Changing a nanobody against a diatom fibronectin type-III domain

The site poses a problem of mixed chemistry: exposed β-strands offer backbone hydrogen bonds and greasy side chains, while polar and acidic residues lie close by. A binder has to cover the first kind of surface without stranding the second away from water. The target is a fibronectin type-III domain-containing protein from Phaeodactylum tricornutum, and the binder is a 124-residue nanobody. All structures and binding outcomes here are computed, not measured.

Target sequence: MSVPKAPTLNFIEASETTIVVEFDPSSDAGVSYILQWKDHSQPWSAASTKTIRASSGKTKAEAEPLEPGTTYCVRLMVRDASGQDGEPSPQLVLDTEQVGCTPKADKACCILL

Starting nanobody: QVQLVESGGGLVQAGDSLRVSCAGSGFTFSRYALGWFRQAPGKEREFVASIISRHYIYYADSVRGRFTISRDNAESMMYLQMNSLKPEDTAVYYCAATSSFLDELTSPSDFDYWGQGTQVTVSS

In silico complex, binder last:
Amino acid sequence: MSVPKAPTLNFIEASETTIVVEFDPSSDAGVSYILQWKDHSQPWSAASTKTIRASSGKTKAEAEPLEPGTTYCVRLMVRDASGQDGEPSPQLVLDTEQVGCTPKADKACCILL
Amino acid sequence: QVQLVESGGGLVQAGDSLRVSCAGSGFTFSRYALGWFRQAPGKEREFVASIISRHYIYYADSVRGRFTISRDNAESMMYLQMNSLKPEDTAVYYCAATSSFLDELTSPSDFDYWGQGTQVTVSS
Repeated sequence: MSVPKAPTLNFIEASETTIVVEFDPSSDAGVSYILQWKDHSQPWSAASTKTIRASSGKTKAEAEPLEPGTTYCVRLMVRDASGQDGEPSPQLVLDTEQVGCTPKADKACCILL
Repeated sequence: QVQLVESGGGLVQAGDSLRVSCAGSGFTFSRYALGWFRQAPGKEREFVASIISRHYIYYADSVRGRFTISRDNAESMMYLQMNSLKPEDTAVYYCAATSSFLDELTSPSDFDYWGQGTQVTVSS
């Protein structure tokens, strides 16, 4: 009667304020997936969470809103039908994009707003 | 498709500095974690440094404090600044890439794509 192992997350893309990851959901009925993320410098107790409704195939999950130019730790947890949480997936360590541009970057990326 | 090309190797004297570079092409550079490995004659390829994200950077003990890894996603470049070079740093240096962003990538088996290498020779 153990909670299914959390699937490994894969990084898909990031913007200045979002990170998109993907996983393969388990075949177990009645489970929920909880995306968790935090600033790298914060403890997991301060993490943001979002419940993800899985499809029958690869499932994307989005952490938002995030701060630009910031490193986030992102992991997935499985919650069974009784509400018990399993061990989280190995964390990913991902950057959001920066708002500003360097002199070597396309100047059109520099947002003055 | 994924291509990595190292450059900037050469012959230097002990105590000198040198910067090697890795150019990526055929893929979105920012979607990959990156690393440097090196191989001296008669030895196995060994970990030098990896950069997974801005705050998750790892170094082998033998280079910590002397070498600095960095990346420029806009230019699709990774760099290794090597200071206070020693003869034991003599090796072929390889850049490596993986789409995995786990928080500790320090083994050759963690990386999927490799460049052809650039020779660094440090004379005494």

Numbering runs sequentially along each chain, with no antibody scheme. At the start, the binder's CDR1 puts Arg31 beside target Phe11, Ile12 and Glu13. Its CDR2 residues Ile52 to Tyr56 span target Val93 to Asp95, along with His40, Gly69, Thr71 and Cys73. Its CDR3 residues Phe101 to Asp103 follow target Pro90 to Leu94. Each mutant is made from, and compared with, the best design so far.

The model says Arg31→Asn, Arg54→His and Phe101→Met leave binding about the same. Both arginines give up salt bridges, to target Glu13 and Asp95 respectively, and Met101 loses target Leu92 but still covers Phe11 and Leu94. Hydrogen bonds to target Ile12, Val93 and Asp95 survive, suggesting that the salt bridges are dispensable. The starting design stays.

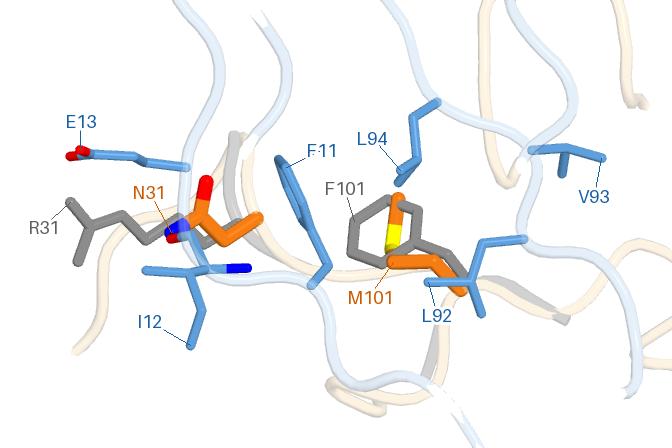
Phe101→Met and Arg31→Asn near target Phe11, Glu13 and Leu94, with old side chains gray, new ones orange and target residues blue. Throughout, dashed lines are the polar contacts of just the one model drawn; only those that persist from model to model count as bonds in the text.

Two changes are made to CDR2: Ser53→Asn and His55→Thr. The predicted outcome is a steep decline. Ser53 had hydrogen-bonded to the backbone of target Val93, and His55 to target Thr71. The model cannot place this mutant reliably, so the loss cannot be assigned to either change. Both are dropped.

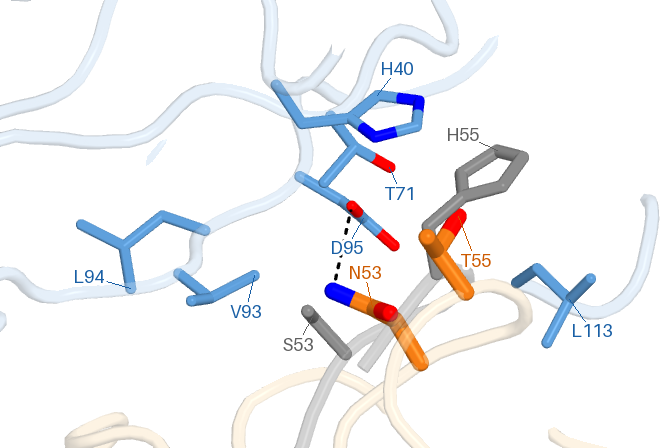
Ser53→Asn and His55→Thr with target His40, Thr71, Val93 and Leu94.

Next is the Ser53→His, Asp103→Tyr mutant. Predicted verdict: a severely impaired binder. Rings replace two short side chains that hydrogen-bonded to target Val93 and Gln91, respectively. Crowding is plausible, but there is no dependable structure to check, and neither change is kept.

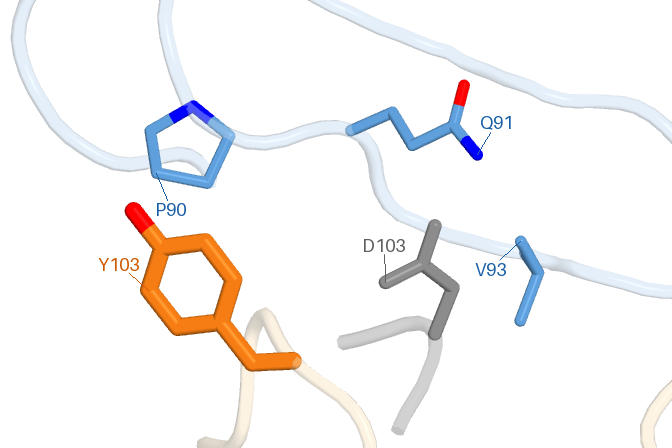
Asp103→Tyr, overlaid on the earlier design's pose, with target Pro90, Gln91 and Val93.

Ser53→Arg with Tyr56→Trp appears highly detrimental to predicted binding. Tyr56 had rested on a patch formed by target His40, Thr71, Cys73 and Val93. Tryptophan may overfill it, or arginine may not fit where serine met the strand. The binding position becomes uncertain, and the pair is discarded.

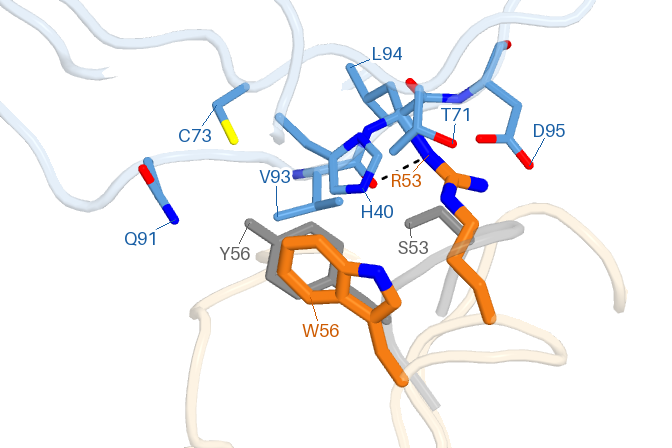
Ser53→Arg and Tyr56→Trp with target His40, Thr71, Cys73 and Val93.

The model says His55→Glu and Tyr56→Phe strengthen the interface. Glu55 still lies against target His40 and Thr71, now bonding to Thr71 through backbone, and Phe56 covers the same patch as tyrosine. Shedding a hydroxyl may suit that partly greasy surface, and an acid may suit the neighboring histidine, but the effects are not separated. This becomes the best design so far.

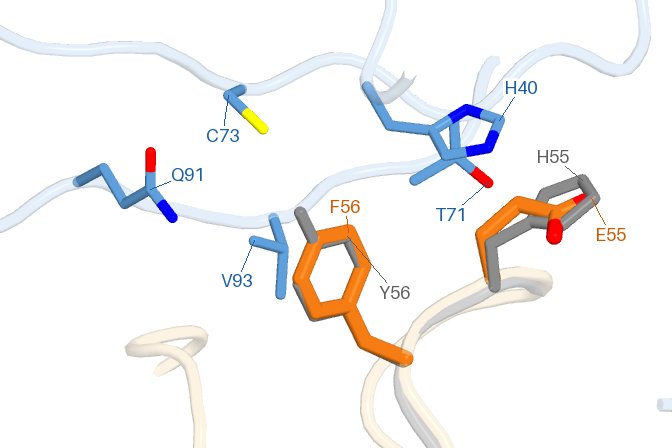
Tyr56→Phe and His55→Glu with target His40, Thr71, Cys73 and Val93.

The binder receives Ser30→Gly, Ile52→Pro and Phe101→Tyr. The predicted outcome is a large decline, with no trustworthy arrangement of the complex. Ser30 only grazed target Phe11, whereas Ile52 covered target Val93 and Phe101 covered Phe11 and Leu94. Proline could distort CDR2, and tyrosine brings a polar group to a greasy spot. None is retained.

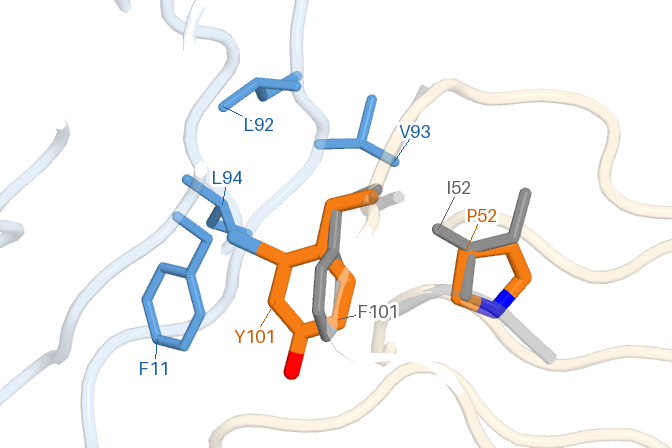
Phe101→Tyr and Ile52→Pro with target Phe11, Leu92, Val93 and Leu94.

For the Ser30→Arg, Asp103→Pro mutant, the computed verdict is an improved binder. Arg30 makes only glancing contacts, including target Glu97. The binder's Pro103 gives up the hydrogen bond to target Gln91 but stays against Gln91 and Val93. Nearby, binder Phe101 gains target Leu92 while Leu102 slips from target Pro90. Proline may stiffen CDR3 and spare a charge beside valine, though Arg30 could contribute too. Both are carried forward.

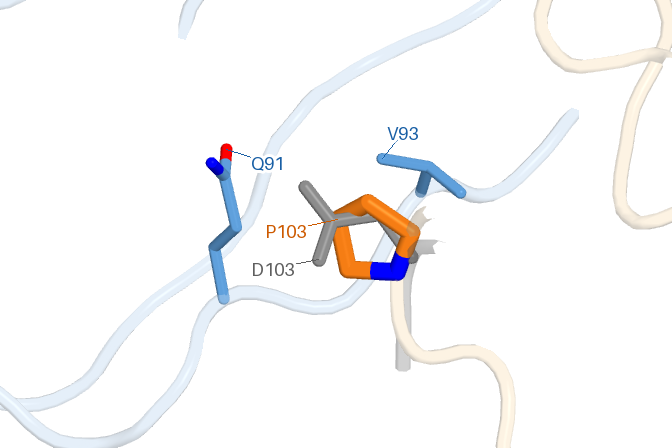
Asp103→Pro with target Gln91 and Val93.

Arg30→Lys with Ile51→Val appears inconsequential for predicted binding. Lys30 forms a salt bridge with target Glu97, binder Arg54 regains one with target Asp95, and Val51 brushes target Leu112. Meanwhile CDR2 loses contact with target Leu94 and a hydrogen bond to Gly69. The extra ion pairs bring no net benefit, and the best design so far stands.

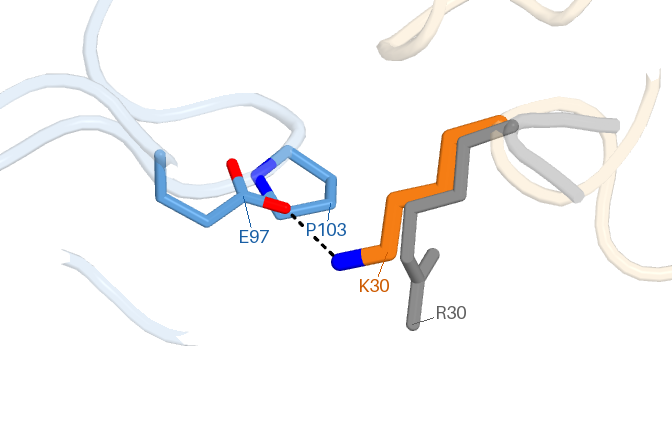
Arg30→Lys with target Glu97 and Pro103.

The model says Tyr58→Asn, Ser99→Pro and Ser100→Arg strengthen binding. None of these CDR2 and CDR3 positions touches the target steadily before or after, and binder Phe101 even loses target Leu92. The contacts do not explain the gain; an effect on loop shape is one possibility. All three join the best design so far.

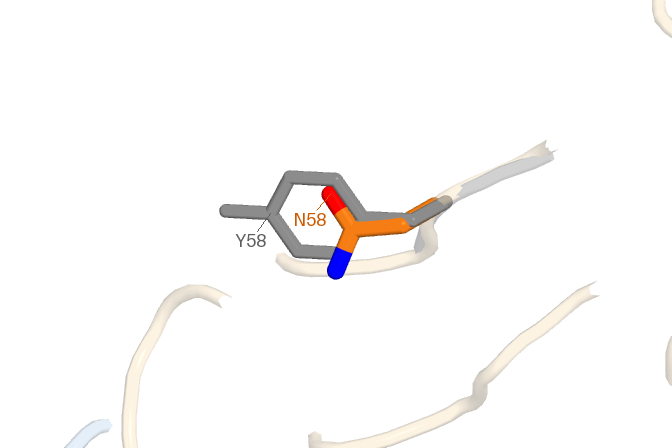
Tyr58→Asn, with no target residue close enough to draw.

The next changes are Ile52→Trp and Pro103→Tyr. The expected outcome is a sharp decline. Both original residues sat against target Val93, and the large aromatic replacements may hold the loops off that strand. The model finds no convincing way to seat the mutant, which is set aside.

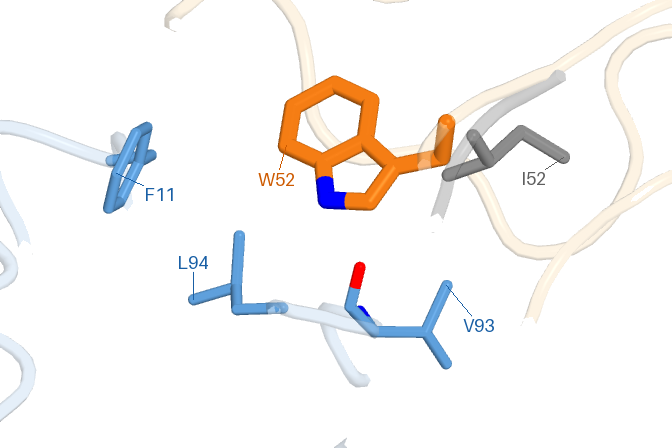
Ile52→Trp, overlaid on the earlier design's pose, with target Phe11, Val93 and Leu94.

The Ile51→Leu, Leu102→Phe mutant follows. Predicted verdict: a roughly equivalent binder. Phe102 turns light contacts into firmer ones with target Pro90 and Leu92. Leu51 reaches Leu113 at the target's C-terminus, as do binder Arg54 and Arg71. Covering more of this outlying surface seems to add little, and neither change is adopted.

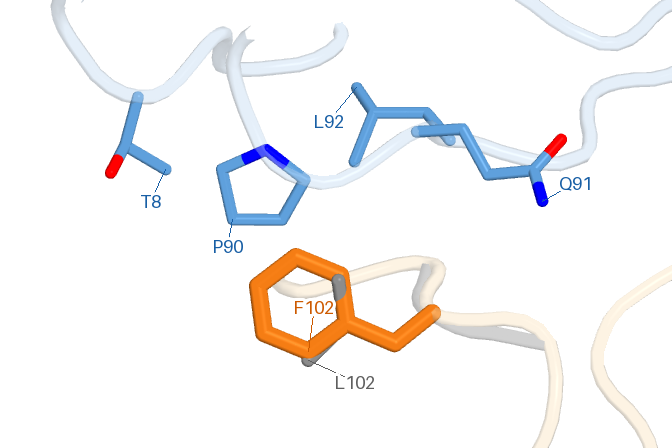
Leu102→Phe with target Pro90, Gln91 and Leu92.

Ile51→Arg with Phe56→Val appears detrimental to predicted binding. Arg51, like isoleucine, finds no steady partner. Val56 keeps target Val93 but loses His40, Thr71 and Cys73, and binder Ile52 also leaves Val93 as Ser53 moves against it. Valine is probably too short to replace the ring, although arginine may disturb the loop as well. Both are dropped.

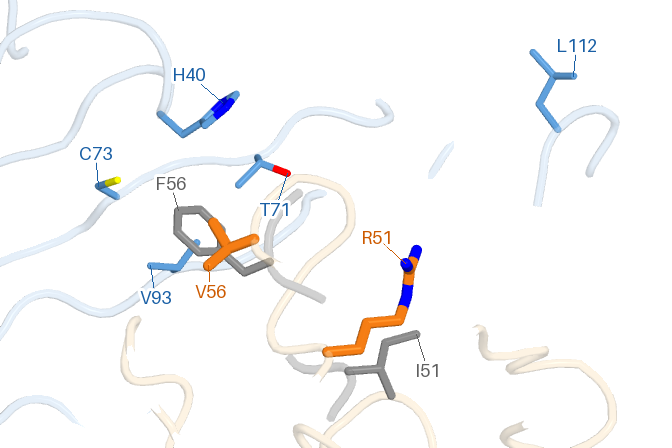
Phe56→Val and Ile51→Arg with target His40, Thr71, Cys73 and Val93.

The model says Arg31→Ala, Ile51→Arg and Phe56→Gln greatly weaken the interface. Ala31 loses the hydrogen bond to the backbone of target Ile12, Arg51 merely skims the target's tail, and Gln56 retains only target Val93. The patch is again left largely bare, a likely part of the loss. A new salt bridge from binder Arg30 to target Glu97 does not compensate, and the mutant is discarded.

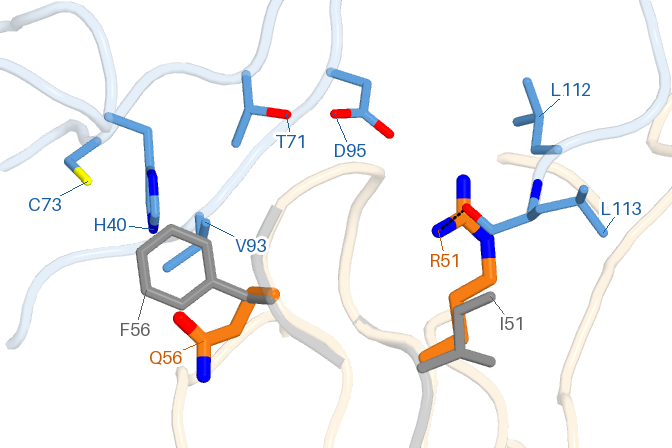
Phe56→Gln and Ile51→Arg with target His40, Thr71, Val93 and Leu112.

The binder is given Phe56→Tyr, Phe101→Asn and Leu102→Ile. The predicted outcome is a decline. Tyr56 misses target His40 and Cys73, while Ile102 remains marginal. Asn101 keeps the backbone-to-backbone hydrogen bond with target Val93 and contact with Leu94, but uncovers Phe11. Lost nonpolar contact at either former phenylalanine could be responsible. Nothing is carried forward.

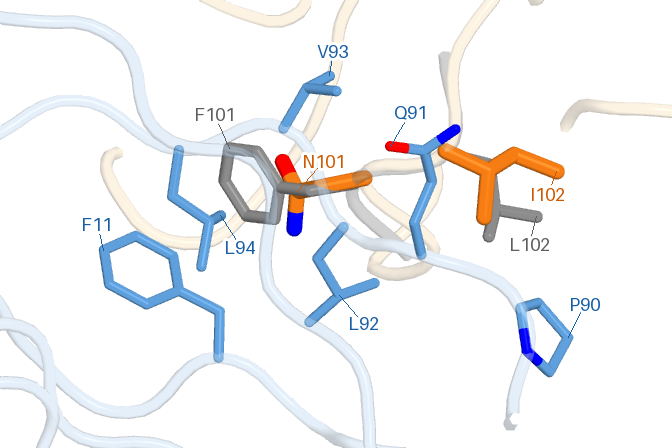
Phe101→Asn and Leu102→Ile with target Phe11, Leu92, Val93 and Leu94.

For the Arg31→Ser, Arg54→Tyr mutant, the modelled verdict is a comparable binder. Ser31 loses the bond to target Ile12. Tyr54 preserves the backbone hydrogen bond with target Asp95, adds one to the backbone of Thr96, and spreads onto Thr70, Ile111 and Leu113. Either gains and losses cancel or both positions are permissive. The best design so far is unchanged.

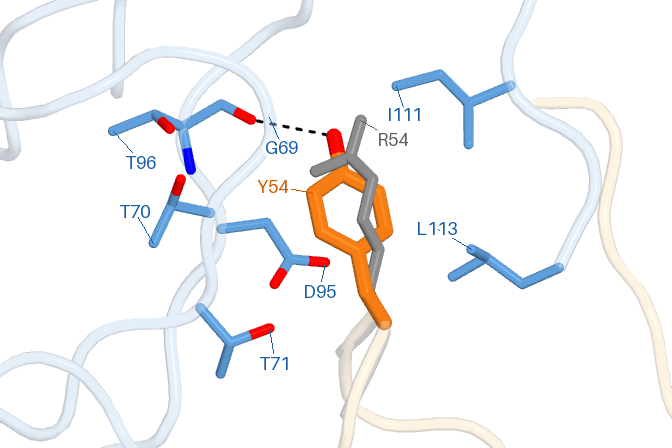
Arg54→Tyr with target Gly69, Thr70, Asp95, Thr96 and Leu113.

Ser53→Arg with Arg54→Tyr appears very damaging to predicted binding, and the complex has no reliable geometry. Since Tyr54 was tolerated in the previous mutant, suspicion falls on Arg53. Serine's bond to the backbone of target Val93 probably requires a close approach that a long side chain prevents. The pair is dropped.

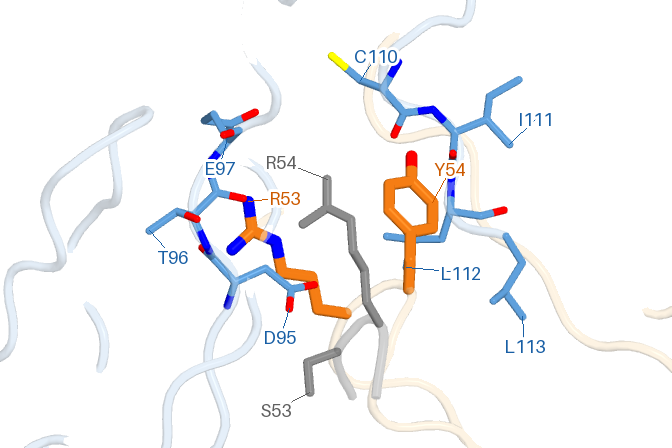
Ser53→Arg and Arg54→Tyr, overlaid on the earlier design's pose, with target Asp95, Thr96, Glu97 and Leu112.

The model says Ile52→Leu and Phe56→Tyr weaken binding substantially. Tyr56 keeps the whole patch this time, but Leu52 hardly reaches target Val93. An earlier mutant with Tyr56 suffered less, which hints that isoleucine's branching close to the backbone matters. Neither change is kept.

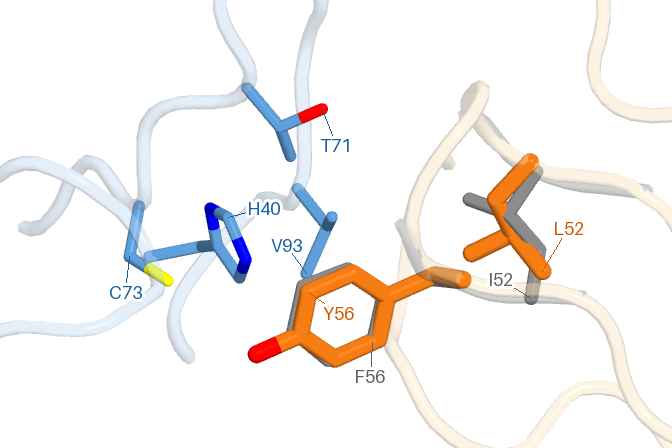
Phe56→Tyr and Ile52→Leu with target His40, Thr71, Cys73 and Val93.

Two conservative changes are made: Glu55→Gln and Phe101→Tyr. The predicted outcome is a large decline. Gln55 still meets target His40 and Thr71, and Tyr101 still meets target Phe11, Val93 and Leu94, so the contacts give no explanation. Losing the charge or burying a hydroxyl might be costly. Both are left behind.

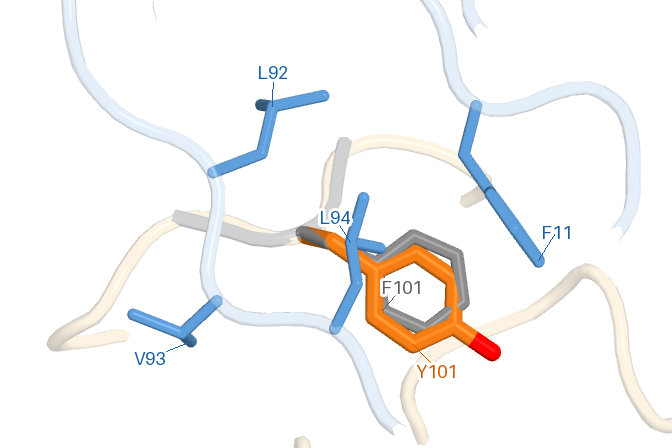
Phe101→Tyr with target Phe11, Leu92, Val93 and Leu94.

The Ile52→Arg, Ser53→Arg mutant comes next. Computed verdict: a greatly impaired binder, which the model cannot position with any certainty. Long, charged side chains replace a hydrophobic contact and a short hydrogen bond at target Val93, probably mismatching that strand in both size and polarity. The mutant is discarded.

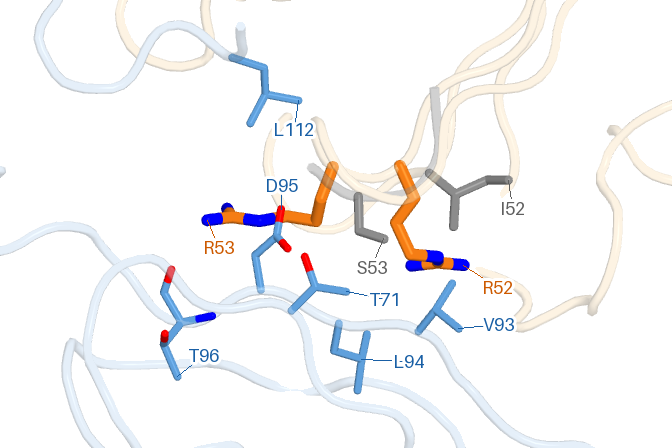
Ser53→Arg and Ile52→Arg, overlaid on the earlier design's pose, with target Val93, Leu94 and Asp95.

The best design overall carries Ser30→Arg, His55→Glu, Tyr56→Phe, Tyr58→Asn, Ser99→Pro, Ser100→Arg and Asp103→Pro. It is predicted to bind far better than the start, with a confidently modelled interface.

Final nanobody: QVQLVESGGGLVQAGDSLRVSCAGSGFTFRRYALGWFRQAPGKEREFVASIISREFINYADSVRGRFTISRDNAESMMYLQMNSLKPEDTAVYYCAATPRFLPELTSPSDFDYWGQGTQVTVSS

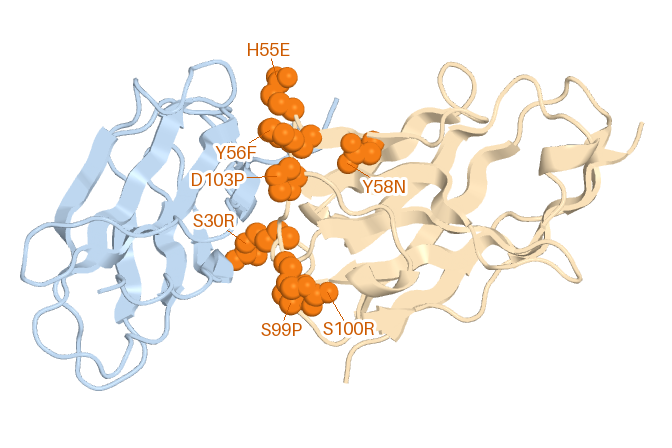
The final complex, with the target pale blue, the binder pale orange and side chains that differ from the start as orange spheres.

The predictions favor a close fit around target Val93. On the binder, that means β-branched Ile52 against its side chain and small Ser53 bonded to its backbone. Every mutant altering either fares far worse, though always with another change present. Binder Phe56 covers target His40, Thr71, Cys73 and Val93, with Glu55 alongside. Binder Phe101 pairs with the Val93 backbone and covers target Phe11 and Leu94; methionine seems tolerable there. Compact Pro103 suits target Gln91 and Val93. Binder positions 31 and 54, which hydrogen-bond to target Ile12 and Asp95, accept more variety, and the predictions also favor the Asn58, Pro99 and Arg100 combination despite its lack of steady contact.

The models argue against extra bulk at binder positions 52 and 53, tyrosine at 103, nonaromatic replacements at 56, and polar groups at 101. Added salt bridges and contacts with the target's tail bring no predicted gain in these mutants, so the fit along the strands takes priority.